Reading a designed binder against the Serine aminopeptidase S33 domain-containing protein

The target is the Serine aminopeptidase S33 domain-containing protein, shown here as a stretch that may be one domain of it.

Target sequence: MKTFIKNRNNKNIAVVVKENPNPKGLVFVMHGLGGFKEQPHIQTFADAFRENCFTVILFDATHTYGESEGKYKDVTTTNYYEDLEDVIKYAKSQSWYKEPFWLVGHSLGGISTALYAERHPSEVKTLAPISTVVSGQLSVETKKIAWSFG

Starting binder sequence: MEIDVDASSEEDLKIMLEVIKKYVFQEFPDLLSDEESREGVAEAIDNGEVFLFSDGSELIVERLDDDDDDDDDAARLRLVYRKRKR

Predicted complex (target, then binder):
């Protein structure tokens, strides 16, 4: 259920795996800047996906709040993205792993998940970046597609 | 708030919309305190419509379909909350 993995910088990432016995799919839900996996909106996403028979992966990015290592002053867009890659790499060796999977990311987690989907389009079945009013750069690649039609 | 959904199918979009409804209900507790308002917002999300809140703000839900390519299984949706202009 809960485990700690090492990212590429040898920092602990706290990972929670909520397995479903008859999964329809696999989803990673990534929190935003200054967040952590137990935030109410992250738990709302996790609970809703569980109700829809998904295996759900939550983790704390390094250098933010929660159970992962790091210091908030050191947080970067790069470490968010790299932590997501490292969590997915860990997941690929696990018995519950399934491709293609879903990515849902809030704020900076939305940027990280959108970038992953752009770089690995065959691995991602559904992508949903979520931004606040102030996060206008969120999901730049996804918005390029939407802009073409809207 | 803005949500951009890029789903591989209509069935996947349908699942994502159920998740999004729960998120929206949590994000606007005062505006969505009654069941009638929650039902109205849920219907707007399902149908890709605009919902007008009692304070004049809007939830704009838009399906992003390309009529030129019927073979595209992808289902896309954009959801934007817009404050009332004052």
């Amino acid at each position: 259920m809960k485990t700690f993995i090492k990212n590429r910088n040898n920092k602990n990432i706290a990972v929670v795996v909520k397995e479903n016995p008859n999964p329809k799919g696999l989803v990673f839900v990534m929190h935003g800047l200054g967040g952590f996996k137990e935030q109410p909106h992250i738990q709302t996403f996790a609970d809703a996906f569980r109700e829809n028979c998904f295996t759900v992966i939550l983790f704390d990015a390094t250098h933010t709040y929660g159970e992962s290592e790091g210091k908030y002053k050191d947080v970067t867009t790069t470490n968010y993205y790299e932590d997501l890659e490292d969590v997915i790499k860990y997941a690929k060796s696990q018995s519950w792993y399934k491709e293609p999977f879903w990515l849902v990311g809030h704020s900076l987690g939305g940027i990280s998940t959108a970038l992953y989907a752009e770089r690995h389009p065959s691995e991602v079945k559904t992508l949903a970046p979520i931004s606040t009013v102030v996060s206008g750069q969120l999901s730049v690649e996804t918005k390029k597609i939407a802009w073409s039609f809207g | 708030m803005e949500i951009d959904v890029d789903a591989s199918s209509e069935e996947d979009l349908k699942i994502m919309l159920e998740v999004i409804k729960k998120y929206v209900f949590q994000e606007f507790p005062d505006l969505l305190s009654d069941e009638e308002s929650r039902e109205g917002v849920a219907e707007a999300i399902d149908n890709g419509e605009v919902f007008l809140f009692s304070d004049g703000s809007e939830l704009i839900v838009e399906r992003l379909d390309d009529d030129d390519d019927d073979d595209d299984d992808a289902a896309r949706l954009r959801l934007v909350y817009r404050k009332r202009k004052r």

Nothing here was tested at the bench: the structures, and every effect on binding, are a model's predictions.

1. The first candidate carried three changes near the start of the binder: asparagine in place of Asp4, arginine in place of Asp6 and arginine in place of Ser8. It was predicted to bind better than the starting design, and it became the reference. Residues 4 and 6 lie on the first strand, and both kept their backbone pairing, with the target's Pro129 and Leu127. Asp6 had offered nothing more, whereas Arg6 added a side-chain hydrogen bond to the backbone of Trp147 and packed against Trp147 and Phe149. In the loop that follows, Ser8 had touched only Lys125. Arg8 kept that backbone pairing, reached the backbone of Pro121, Ser122 and Val124, and lay against Pro100 and Phe149. The likely reason is reach, since arginine is long and rich in hydrogen-bonding groups, but the three changes were not separated.

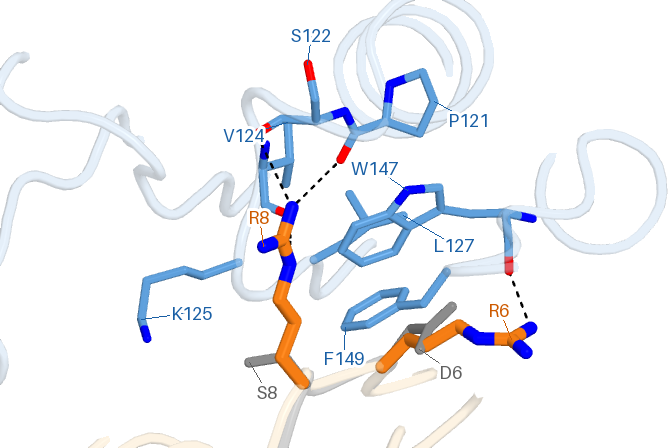
Close-up of arginine in place of Ser8 and of Asp6, with the old side chains gray, the new ones orange and the target's residues, among them Lys125, Leu127 and Trp147, blue. These views use one predicted model apiece and draw its polar contacts as dashes; the text counts only contacts that most of the models share.

2. The next candidate put proline in place of Glu2, serine in place of Ala7, phenylalanine in place of Gln26 and proline in place of Glu27. Its predicted binding was far weaker, so the reference stayed. In the reference, Glu2 paired through its backbone with the target's Ser131, and its side chain reached Ser139 and Lys143. Ala7 packed on Thr126, and Gln26, on the first helix, held Thr44 and lay over Pro40 and His41. Glu27 did little. The model could not place this candidate reliably, so its new contacts cannot be read. Proline probably hurt, because it lacks the backbone hydrogen that strands and helices use, though the blame cannot be divided.

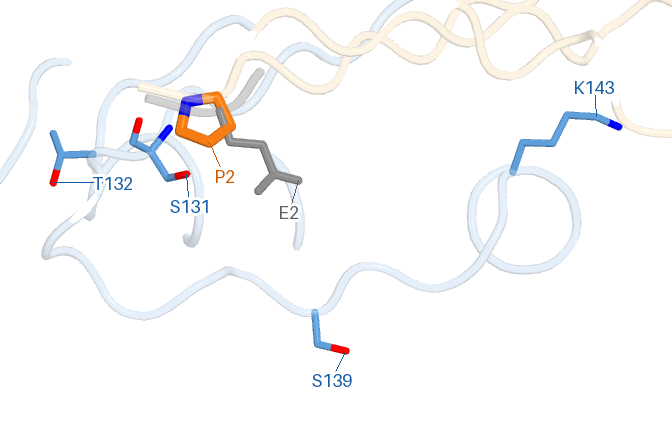
Close-up of proline in place of Glu2, near the target's Ser131, Ser139 and Lys143.

3. This candidate combined threonine in place of Arg8, valine in place of Asp12, tryptophan in place of Tyr23 and glycine in place of Ala74. It was predicted to bind far worse, and the reference was kept. Arg8 had been holding the target backbone from Pro121 to Val124. Asp12, early in the first helix, had formed a salt bridge with Lys125 while resting on Trp102. Tyr23, further along the helix, had packed among His41, Phe45 and Ile130 and hydrogen-bonded to His106. Ala74 had touched Phe149. No trustworthy placement came out for the new side chains. One plausible cost is charge, as valine cannot pair with a lysine.

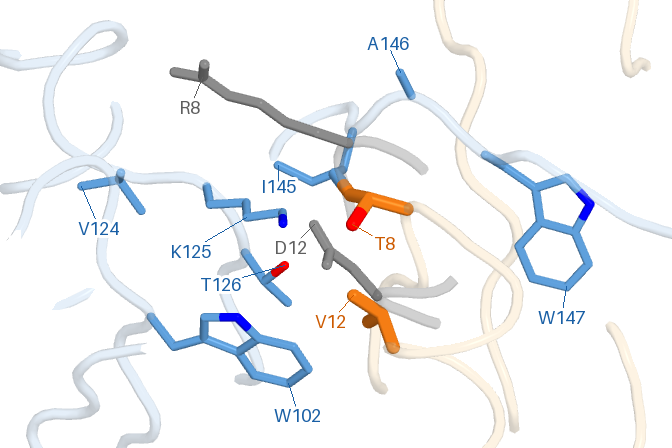
Close-up of threonine in place of Arg8 and valine in place of Asp12, near the target's Trp102 and Lys125.

4. Here the changes were glutamine in place of Glu2, phenylalanine in place of Arg6, serine in place of Arg8 and histidine in place of Asp30. Predicted binding was essentially unchanged, and the reference was not replaced. Gln2 kept its backbone pairing with Ser131 but lost the side-chain links to Ser139 and Lys143. Phe6 gave up the target's Trp147 and Phe149 and packed on Leu127 and Pro129 instead. Ser8 fell back to Lys125 alone, and residue 30 faced no target residue either way. Greasy contact from Phe6 may have offset the lost polar contacts, but the set does not prove it.

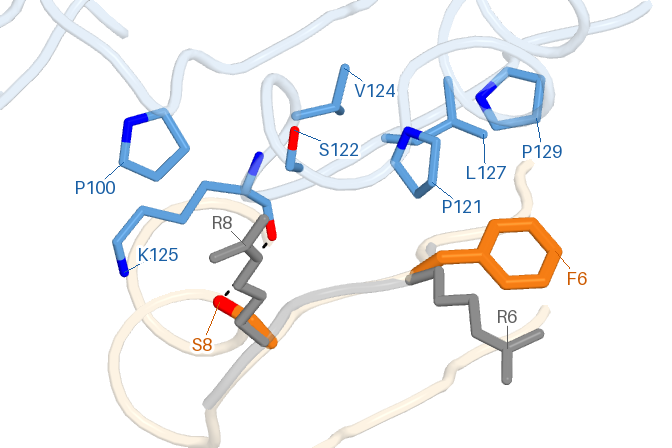
Close-up of phenylalanine in place of Arg6 and serine in place of Arg8, near the target's Lys125, Leu127 and Pro129.

5. The fifth candidate had glutamine in place of Glu2, tyrosine in place of Arg8, aspartate in place of Tyr23 and glutamine in place of Arg78. The complex was predicted to be strongly destabilized, and the reference held. Arg78, on the fourth strand, had sat near the target's Lys143, a pairing of like charges, so losing it should have cost little. Tyr23 had been wedged among His41, Phe45 and Ile130. The model gave no dependable position for the replacements. Aspartate is small and charged, which probably suits that largely greasy pocket poorly, although Arg8 was lost at the same time.

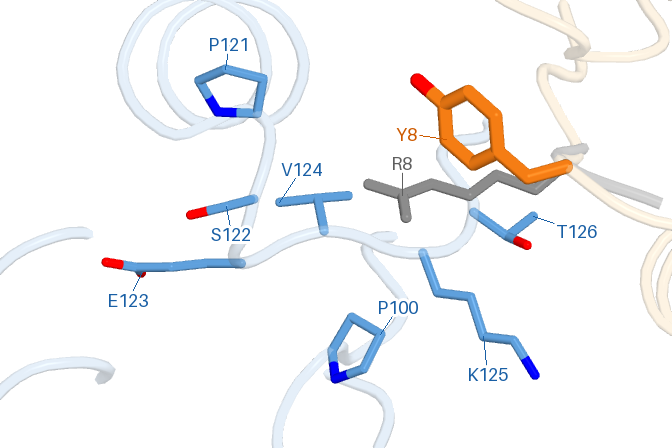
Close-up of tyrosine in place of Arg8, near the target's Pro121, Ser122, Val124 and Lys125.

6. Next came glutamine in place of Asn4, tyrosine in place of Arg8, arginine in place of Lys22 and leucine in place of Tyr23. Predicted binding was much weaker, and the reference remained. This time the contacts could be read. Gln4 kept the backbone pairing with Pro129 and packed on it too. Arg22 preserved what Lys22 had done on the helix, a salt bridge with the target's Glu51 and packing on Ala48. Tyr8, however, touched only Lys125, and Leu23 kept Phe45 but lost His41, Ile130 and the hydrogen bond to His106. The losses at 8 and 23 look the more likely cause, since leucine has no polar group to offer.

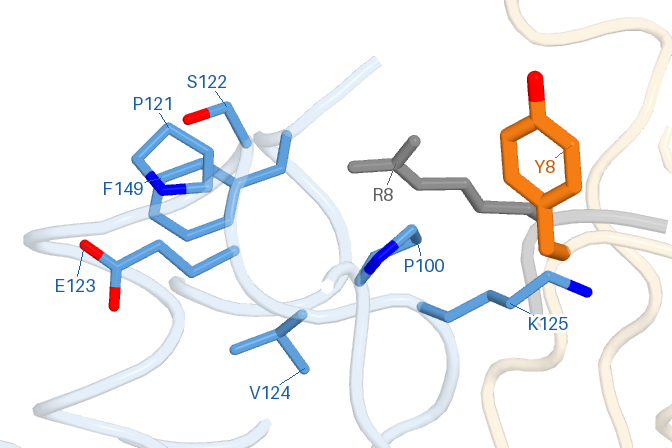
Close-up of tyrosine in place of Arg8, near the target's Pro100, Ser122, Val124 and Lys125.

7. This candidate placed asparagine at Ile3, glutamine at Glu18, tryptophan at Tyr23 and asparagine at Asp71. It was predicted to bind far worse, and the reference carried on. Ile3, on the first strand, had packed on the target's Ile130. Glu18 had only grazed Asn52, and Asp71 had no steady partner. Tyr23 had its usual place beside His41, Phe45, Ile130 and His106. The new arrangement was too uncertain to interpret. Asparagine is polar, so it is probably a poor partner for Ile130, but tryptophan arrived with it and may have mattered as much.

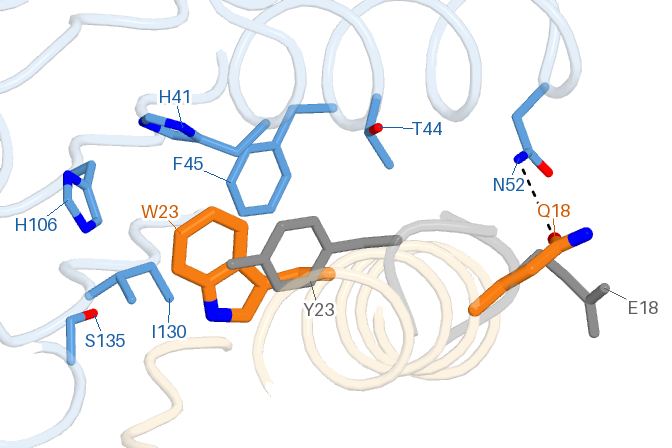
Close-up of tryptophan in place of Tyr23 and glutamine in place of Glu18, near the target's His41, Phe45, Asn52 and His106.

8. The changes were phenylalanine in place of Arg8, tyrosine in place of Glu18, tryptophan in place of Val19 and histidine in place of Lys22. Binding was predicted to be severely impaired, and the reference stood. Val19 had fitted against the target's Phe45, Ala48 and Phe49 from the middle of the first helix. Lys22, one turn on, had paired with Glu51. The model was not confident where this candidate sits, so only the losses can be discussed. Tryptophan is far bulkier than valine and may not fit the same space, but three neighboring or nearby contacts changed with it.

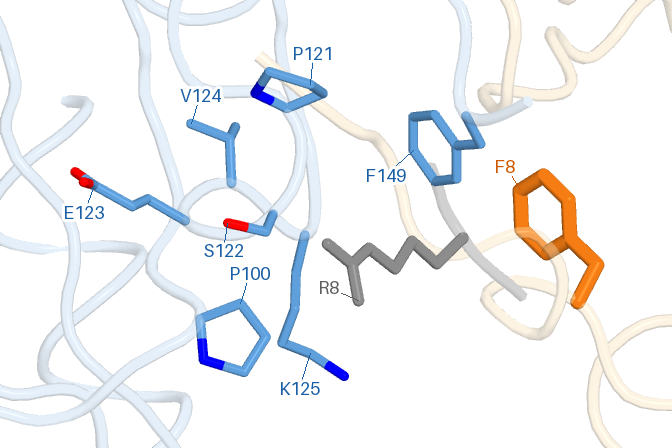
Close-up of phenylalanine in place of Arg8, laid onto the earlier design's pose, near the target's Pro121, Ser122, Val124 and Lys125.

9. Here valine replaced Ile3, glutamate replaced Arg8, tyrosine replaced Ile15 and phenylalanine replaced Tyr23. The candidate was predicted to bind far worse, and the reference was retained. Val3 still packed on Ile130. Glu8 made a salt bridge with the target's Lys125, yet lost every side-chain bond to the backbone of Pro121, Ser122 and Val124. Tyr15, on the helix, kept Trp102 but left Asn52 and Phe54. Phe23 kept all its packing and lost only the hydrogen bond to His106, as expected for a ring without a hydroxyl. New touches on Trp147 from Leu64 and Arg76 did not make up for this.

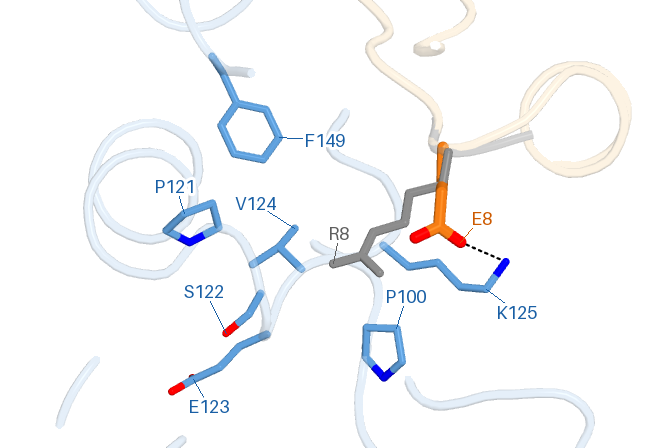
Close-up of glutamate in place of Arg8, near the target's Pro121, Ser122, Val124 and Lys125.

10. Two of these changes restored starting residues: aspartate in place of Asn4 and serine in place of Arg8. They came with phenylalanine in place of Gln26 and glycine in place of Arg78. Predicted binding dropped sharply, and the reference was unchanged. Asp4 paired with and packed on Pro129 as before, and Ser8 again met only Lys125. Phe26 still covered the target's Pro40, His41 and Thr44 but no longer hydrogen-bonded to Thr44, which its side chain cannot do. The whole binder also shifted, and Glu2 lost its salt bridge with Lys143. No single change can be held responsible.

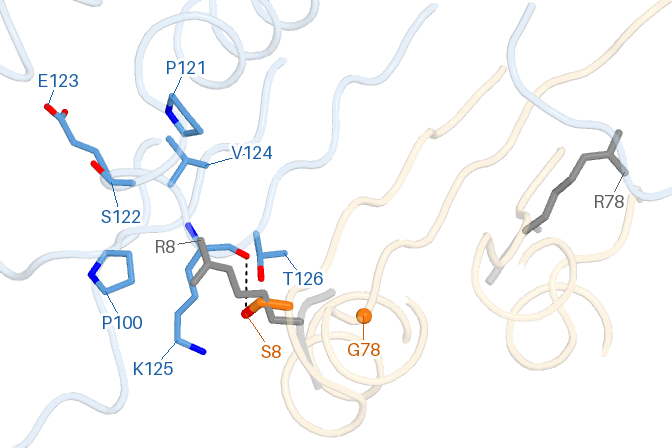
Close-up of serine in place of Arg8 and glycine in place of Arg78, near the target's Pro121, Ser122, Val124 and Lys125.

11. This candidate had glutamine in place of Glu2, leucine in place of Ile20, glutamine in place of Glu27 and isoleucine in place of Leu79. It was predicted to bind better, and all four changes were carried into a new reference. Gln2 kept the backbone pairing with Ser131 and gained a second backbone hydrogen bond to it. Its side chain swapped the salt bridge with the target's Lys143 for a hydrogen bond and packing, and let go of Ser139. Leu20, on the helix, now packed on Phe45, where Ile20 had touched nothing. Residues 27 and 79 made little or no contact. The added greasy contact at Phe45 may have helped, though the four were not tested apart.

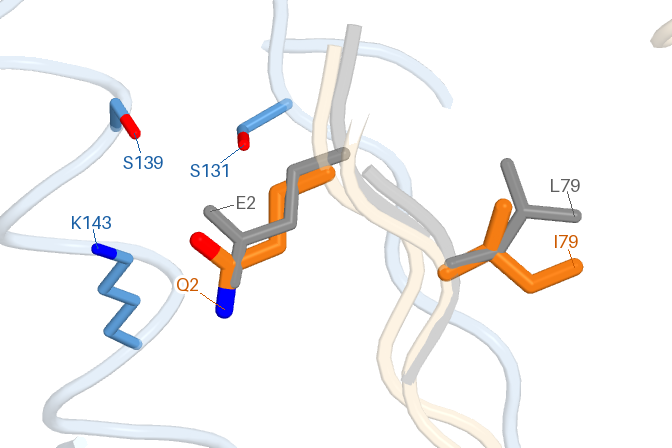
Close-up of glutamine in place of Glu2 and isoleucine in place of Leu79, near the target's Ser131, Ser139 and Lys143.

12. Against this new reference came glutamine in place of Met1, histidine in place of Ala7 and glutamate in place of Asp66. The candidate was predicted to bind far worse, and the reference stayed. Met1 and Gln1 both made only light contact near Ser131. Ala7 had packed neatly on the target's Thr126, while His7 brushed Thr126 and Lys125. The binder shifted, and Arg8 lost Pro100, its bond to the backbone of Ser122 and its backbone pairing with Lys125. A larger side chain at 7 could have pushed the strand out of place, but this remains a guess.

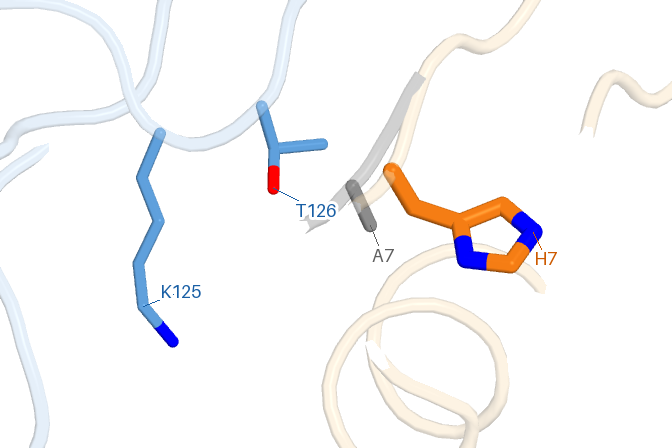
Close-up of histidine in place of Ala7, near the target's Lys125 and Thr126.

13. The changes were phenylalanine in place of Arg6, alanine in place of Arg8, lysine in place of Ser33 and valine in place of Ile60. Predicted binding was about level with the reference, which was kept. Arg6 now contributed only its backbone pairing with Leu127. Phe6 held that pairing and packed on the target's Leu127, Pro129, Ile145 and Phe149. Ala8 kept Lys125 but gave up Pro100 and the backbone of Pro121, Ser122 and Val124. Residues 33 and 60 lay away from the target. As in the fourth candidate, greasy packing at 6 may have balanced the loss at 8.

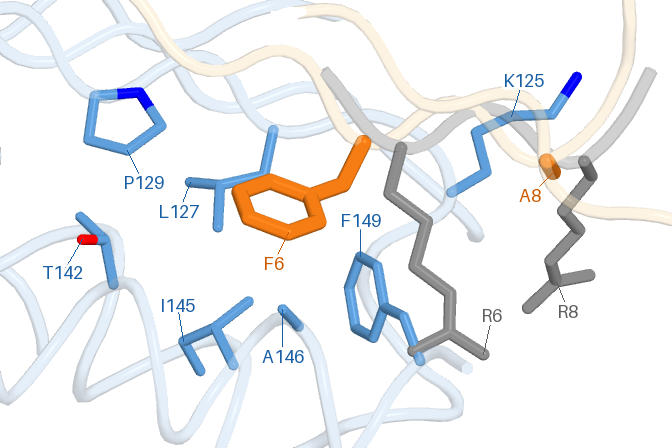
Close-up of phenylalanine in place of Arg6 and alanine in place of Arg8, near the target's Lys125, Leu127, Pro129 and Phe149.

14. This candidate held leucine in place of Glu10, histidine in place of Gln26 and alanine in place of Ser37. Its predicted binding was weaker, and the reference was not displaced. Residues 10 and 37 met no target residue before or after. Gln26, toward the end of the first helix, had hydrogen-bonded to Thr44 and to the backbone of Pro40 while packing on Pro40 and His41. His26 only packed on the target's Thr44. Losing those polar links is the likeliest explanation, since the other two changes lie off the interface, though they could still affect the binder's own fold.

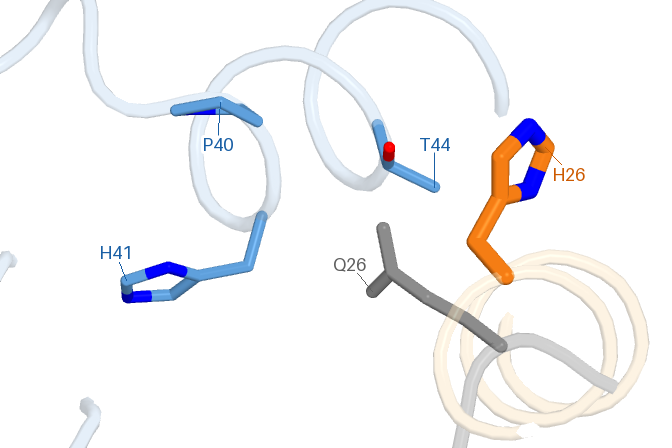
Close-up of histidine in place of Gln26, near the target's Pro40, His41 and Thr44.

15. Next were lysine in place of Arg6, serine in place of Val19, phenylalanine in place of Tyr23 and lysine in place of Arg78. The candidate was predicted to bind worse, though not drastically, and the reference remained. Lys6 kept the backbone pairing with Leu127, and residue 78 had no partner. Ser19 kept the target's Phe45 and Phe49 but lost Ala48. Phe23 still packed on His41, Phe45 and Ile130, without the contacts to His106. Serine is smaller and more polar than valine, so it probably fills this greasy patch less well, and the missing hydroxyl at 23 may add to the cost.

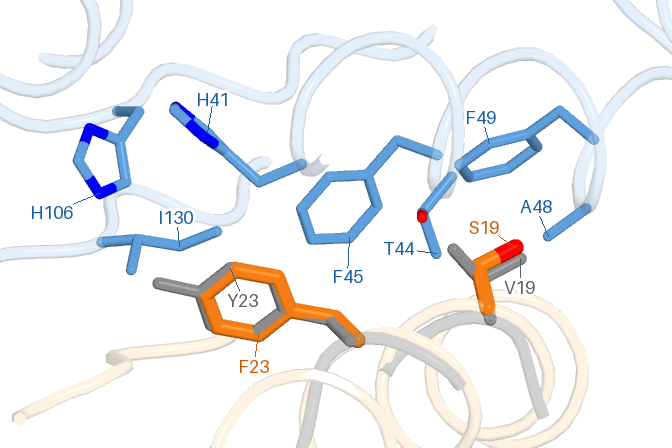
Close-up of phenylalanine in place of Tyr23 and serine in place of Val19, near the target's Phe45, Ala48, Phe49 and His106.

16. Here glutamine replaced Arg6, tyrosine replaced Arg8, methionine replaced Leu20 and tryptophan replaced Arg78. The complex was predicted to be greatly destabilized, and the reference was kept. Gln6 retained its backbone pairing, and Met20 even added the target's Ile130 to its contact with Phe45. Trp78 met nothing. Tyr8 lost the backbone pairing with Lys125 and all the bonds to Pro121, Ser122 and Val124, leaving faint contact with Lys125 and Thr126, and the binder shifted. Tyrosine lacks arginine's charge and its several hydrogen-bonding groups, which probably explains part of the drop.

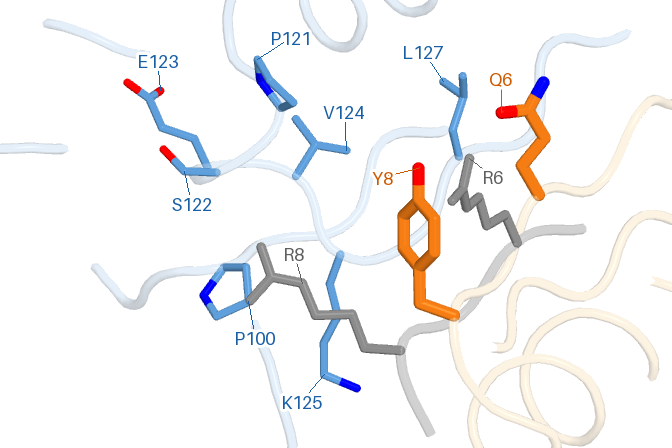
Close-up of tyrosine in place of Arg8 and glutamine in place of Arg6, near the target's Pro121, Ser122, Lys125 and Leu127.

17. Three helix changes came together: phenylalanine in place of Leu20, glutamate in place of Lys22 and histidine in place of Tyr23. Binding was predicted to be much worse, and the reference held. Phe20 lost the target's Phe45. Glu22 now faced Glu51, so a salt bridge gave way to two like charges, a probable penalty. His23 kept Phe45 and found Thr44, but lost His41, Ile130 and His106. The binder shifted as well, and Met16 lost Phe49 and Val104.

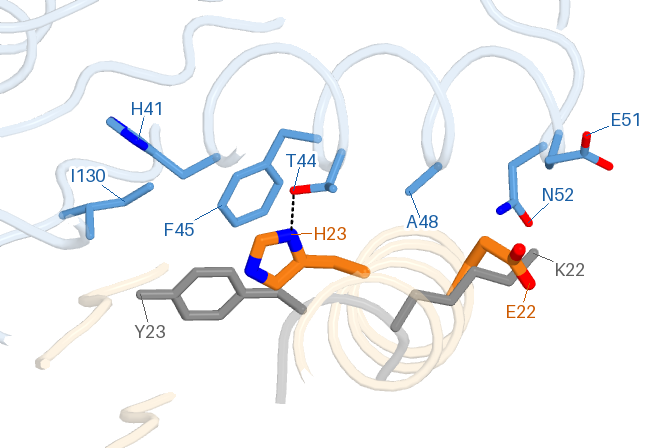
Close-up of histidine in place of Tyr23 and glutamate in place of Lys22, near the target's Thr44, Phe45, Ala48 and Glu51.

18. This candidate brought methionine in place of Val5, tyrosine in place of Ile15 and isoleucine in place of Tyr23. It was predicted to bind far worse, and the reference was unchanged. Val5 had only skimmed Leu127 and Ala128. Ile15 had packed on the target's Asn52, Phe54 and Trp102, and Tyr23 had kept its packing and its bond to His106. The model offered no firm placement for the new side chains. Isoleucine cannot replace that hydrogen bond, which may account for some of the loss.

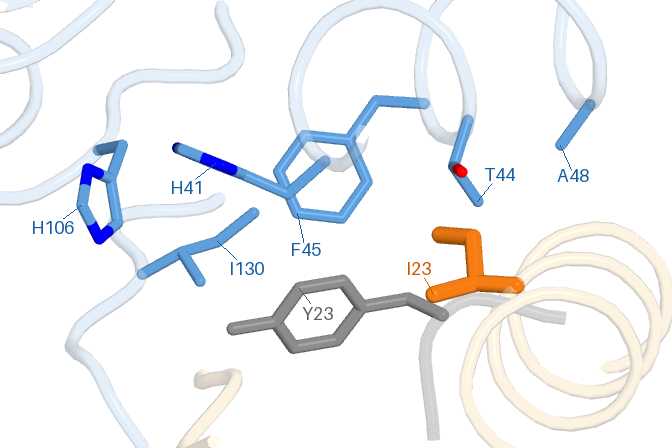
Close-up of isoleucine in place of Tyr23, near the target's His41, Phe45, His106 and Ile130.

19. The last candidate had methionine in place of Ile15, leucine in place of Val19, phenylalanine in place of Tyr23 and methionine in place of Arg78. Its predicted binding was far weaker, so the reference stood. Met15 kept Phe54 and Trp102 but lost the target's Asn52. Leu19 exchanged Phe45 for Asn52, and Met78 made only slight contact with Lys143 and Trp147. Phe23 again lost His106, and Gln26 lost its bond to the backbone of Pro40. Much of the packing survived, so the contacts do not fully explain so large a drop.

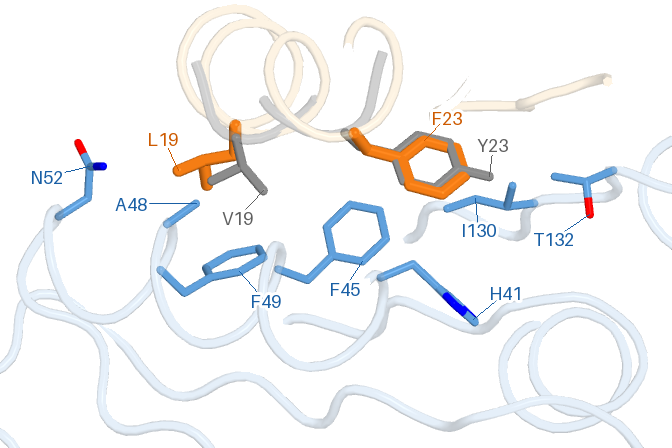
Close-up of phenylalanine in place of Tyr23 and leucine in place of Val19, near the target's Phe45, Ala48, Phe49 and Asn52.

The best design by prediction was therefore the eleventh candidate, which combined its own four changes with the three from the first.

Final binder sequence: MQINVRARSEEDLKIMLEVLKKYVFQQFPDLLSDEESREGVAEAIDNGEVFLFSDGSELIVERLDDDDDDDDDAARLRIVYRKRKR

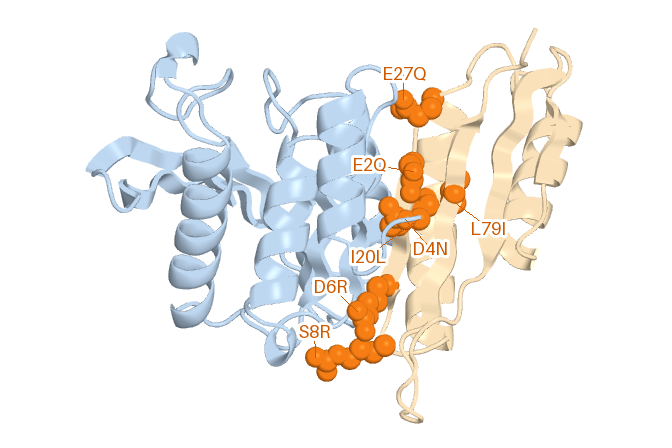
The whole final complex, with the target pale blue, the binder pale orange and the side chains that differ from the start shown as orange spheres.

What this target wants from a binder, as far as the predictions go, is a strand and a helix working together. The strand pairs through its backbone with the target's Leu127, Pro129 and Ser131. Along it, the predictions favor glutamine at 2, a greasy residue at 3 and small alanine at 7. Position 6 is more open: arginine and phenylalanine both appeared in designs that held up.

At 8, arginine is favored for its grip on the backbone of Pro121, Ser122 and Val124. Serine or alanine there kept predicted binding level only alongside phenylalanine at 6, while threonine, tyrosine, phenylalanine and glutamate appeared only in much weaker candidates.

On the helix, the clearest preference is tyrosine at 23, which joins greasy packing to a hydrogen bond with His106. All six replacements came in weaker candidates, though always with other changes. Isoleucine at 15, valine at 19 and leucine at 20 suit the greasy surface around Phe45, Phe49, Phe54 and Trp102. Glutamine at 26 serves Pro40 and Thr44 better than histidine or phenylalanine did. Aspartate at 12 answers Lys125, and a positive residue at 22 answers Glu51.

The predictions advise against proline in the pairing strand, negative charge facing Glu51, and trading Tyr23 or Arg8 for side chains that cannot make the same hydrogen bonds. Most changes were tried in groups, so these are leanings, not separate proofs.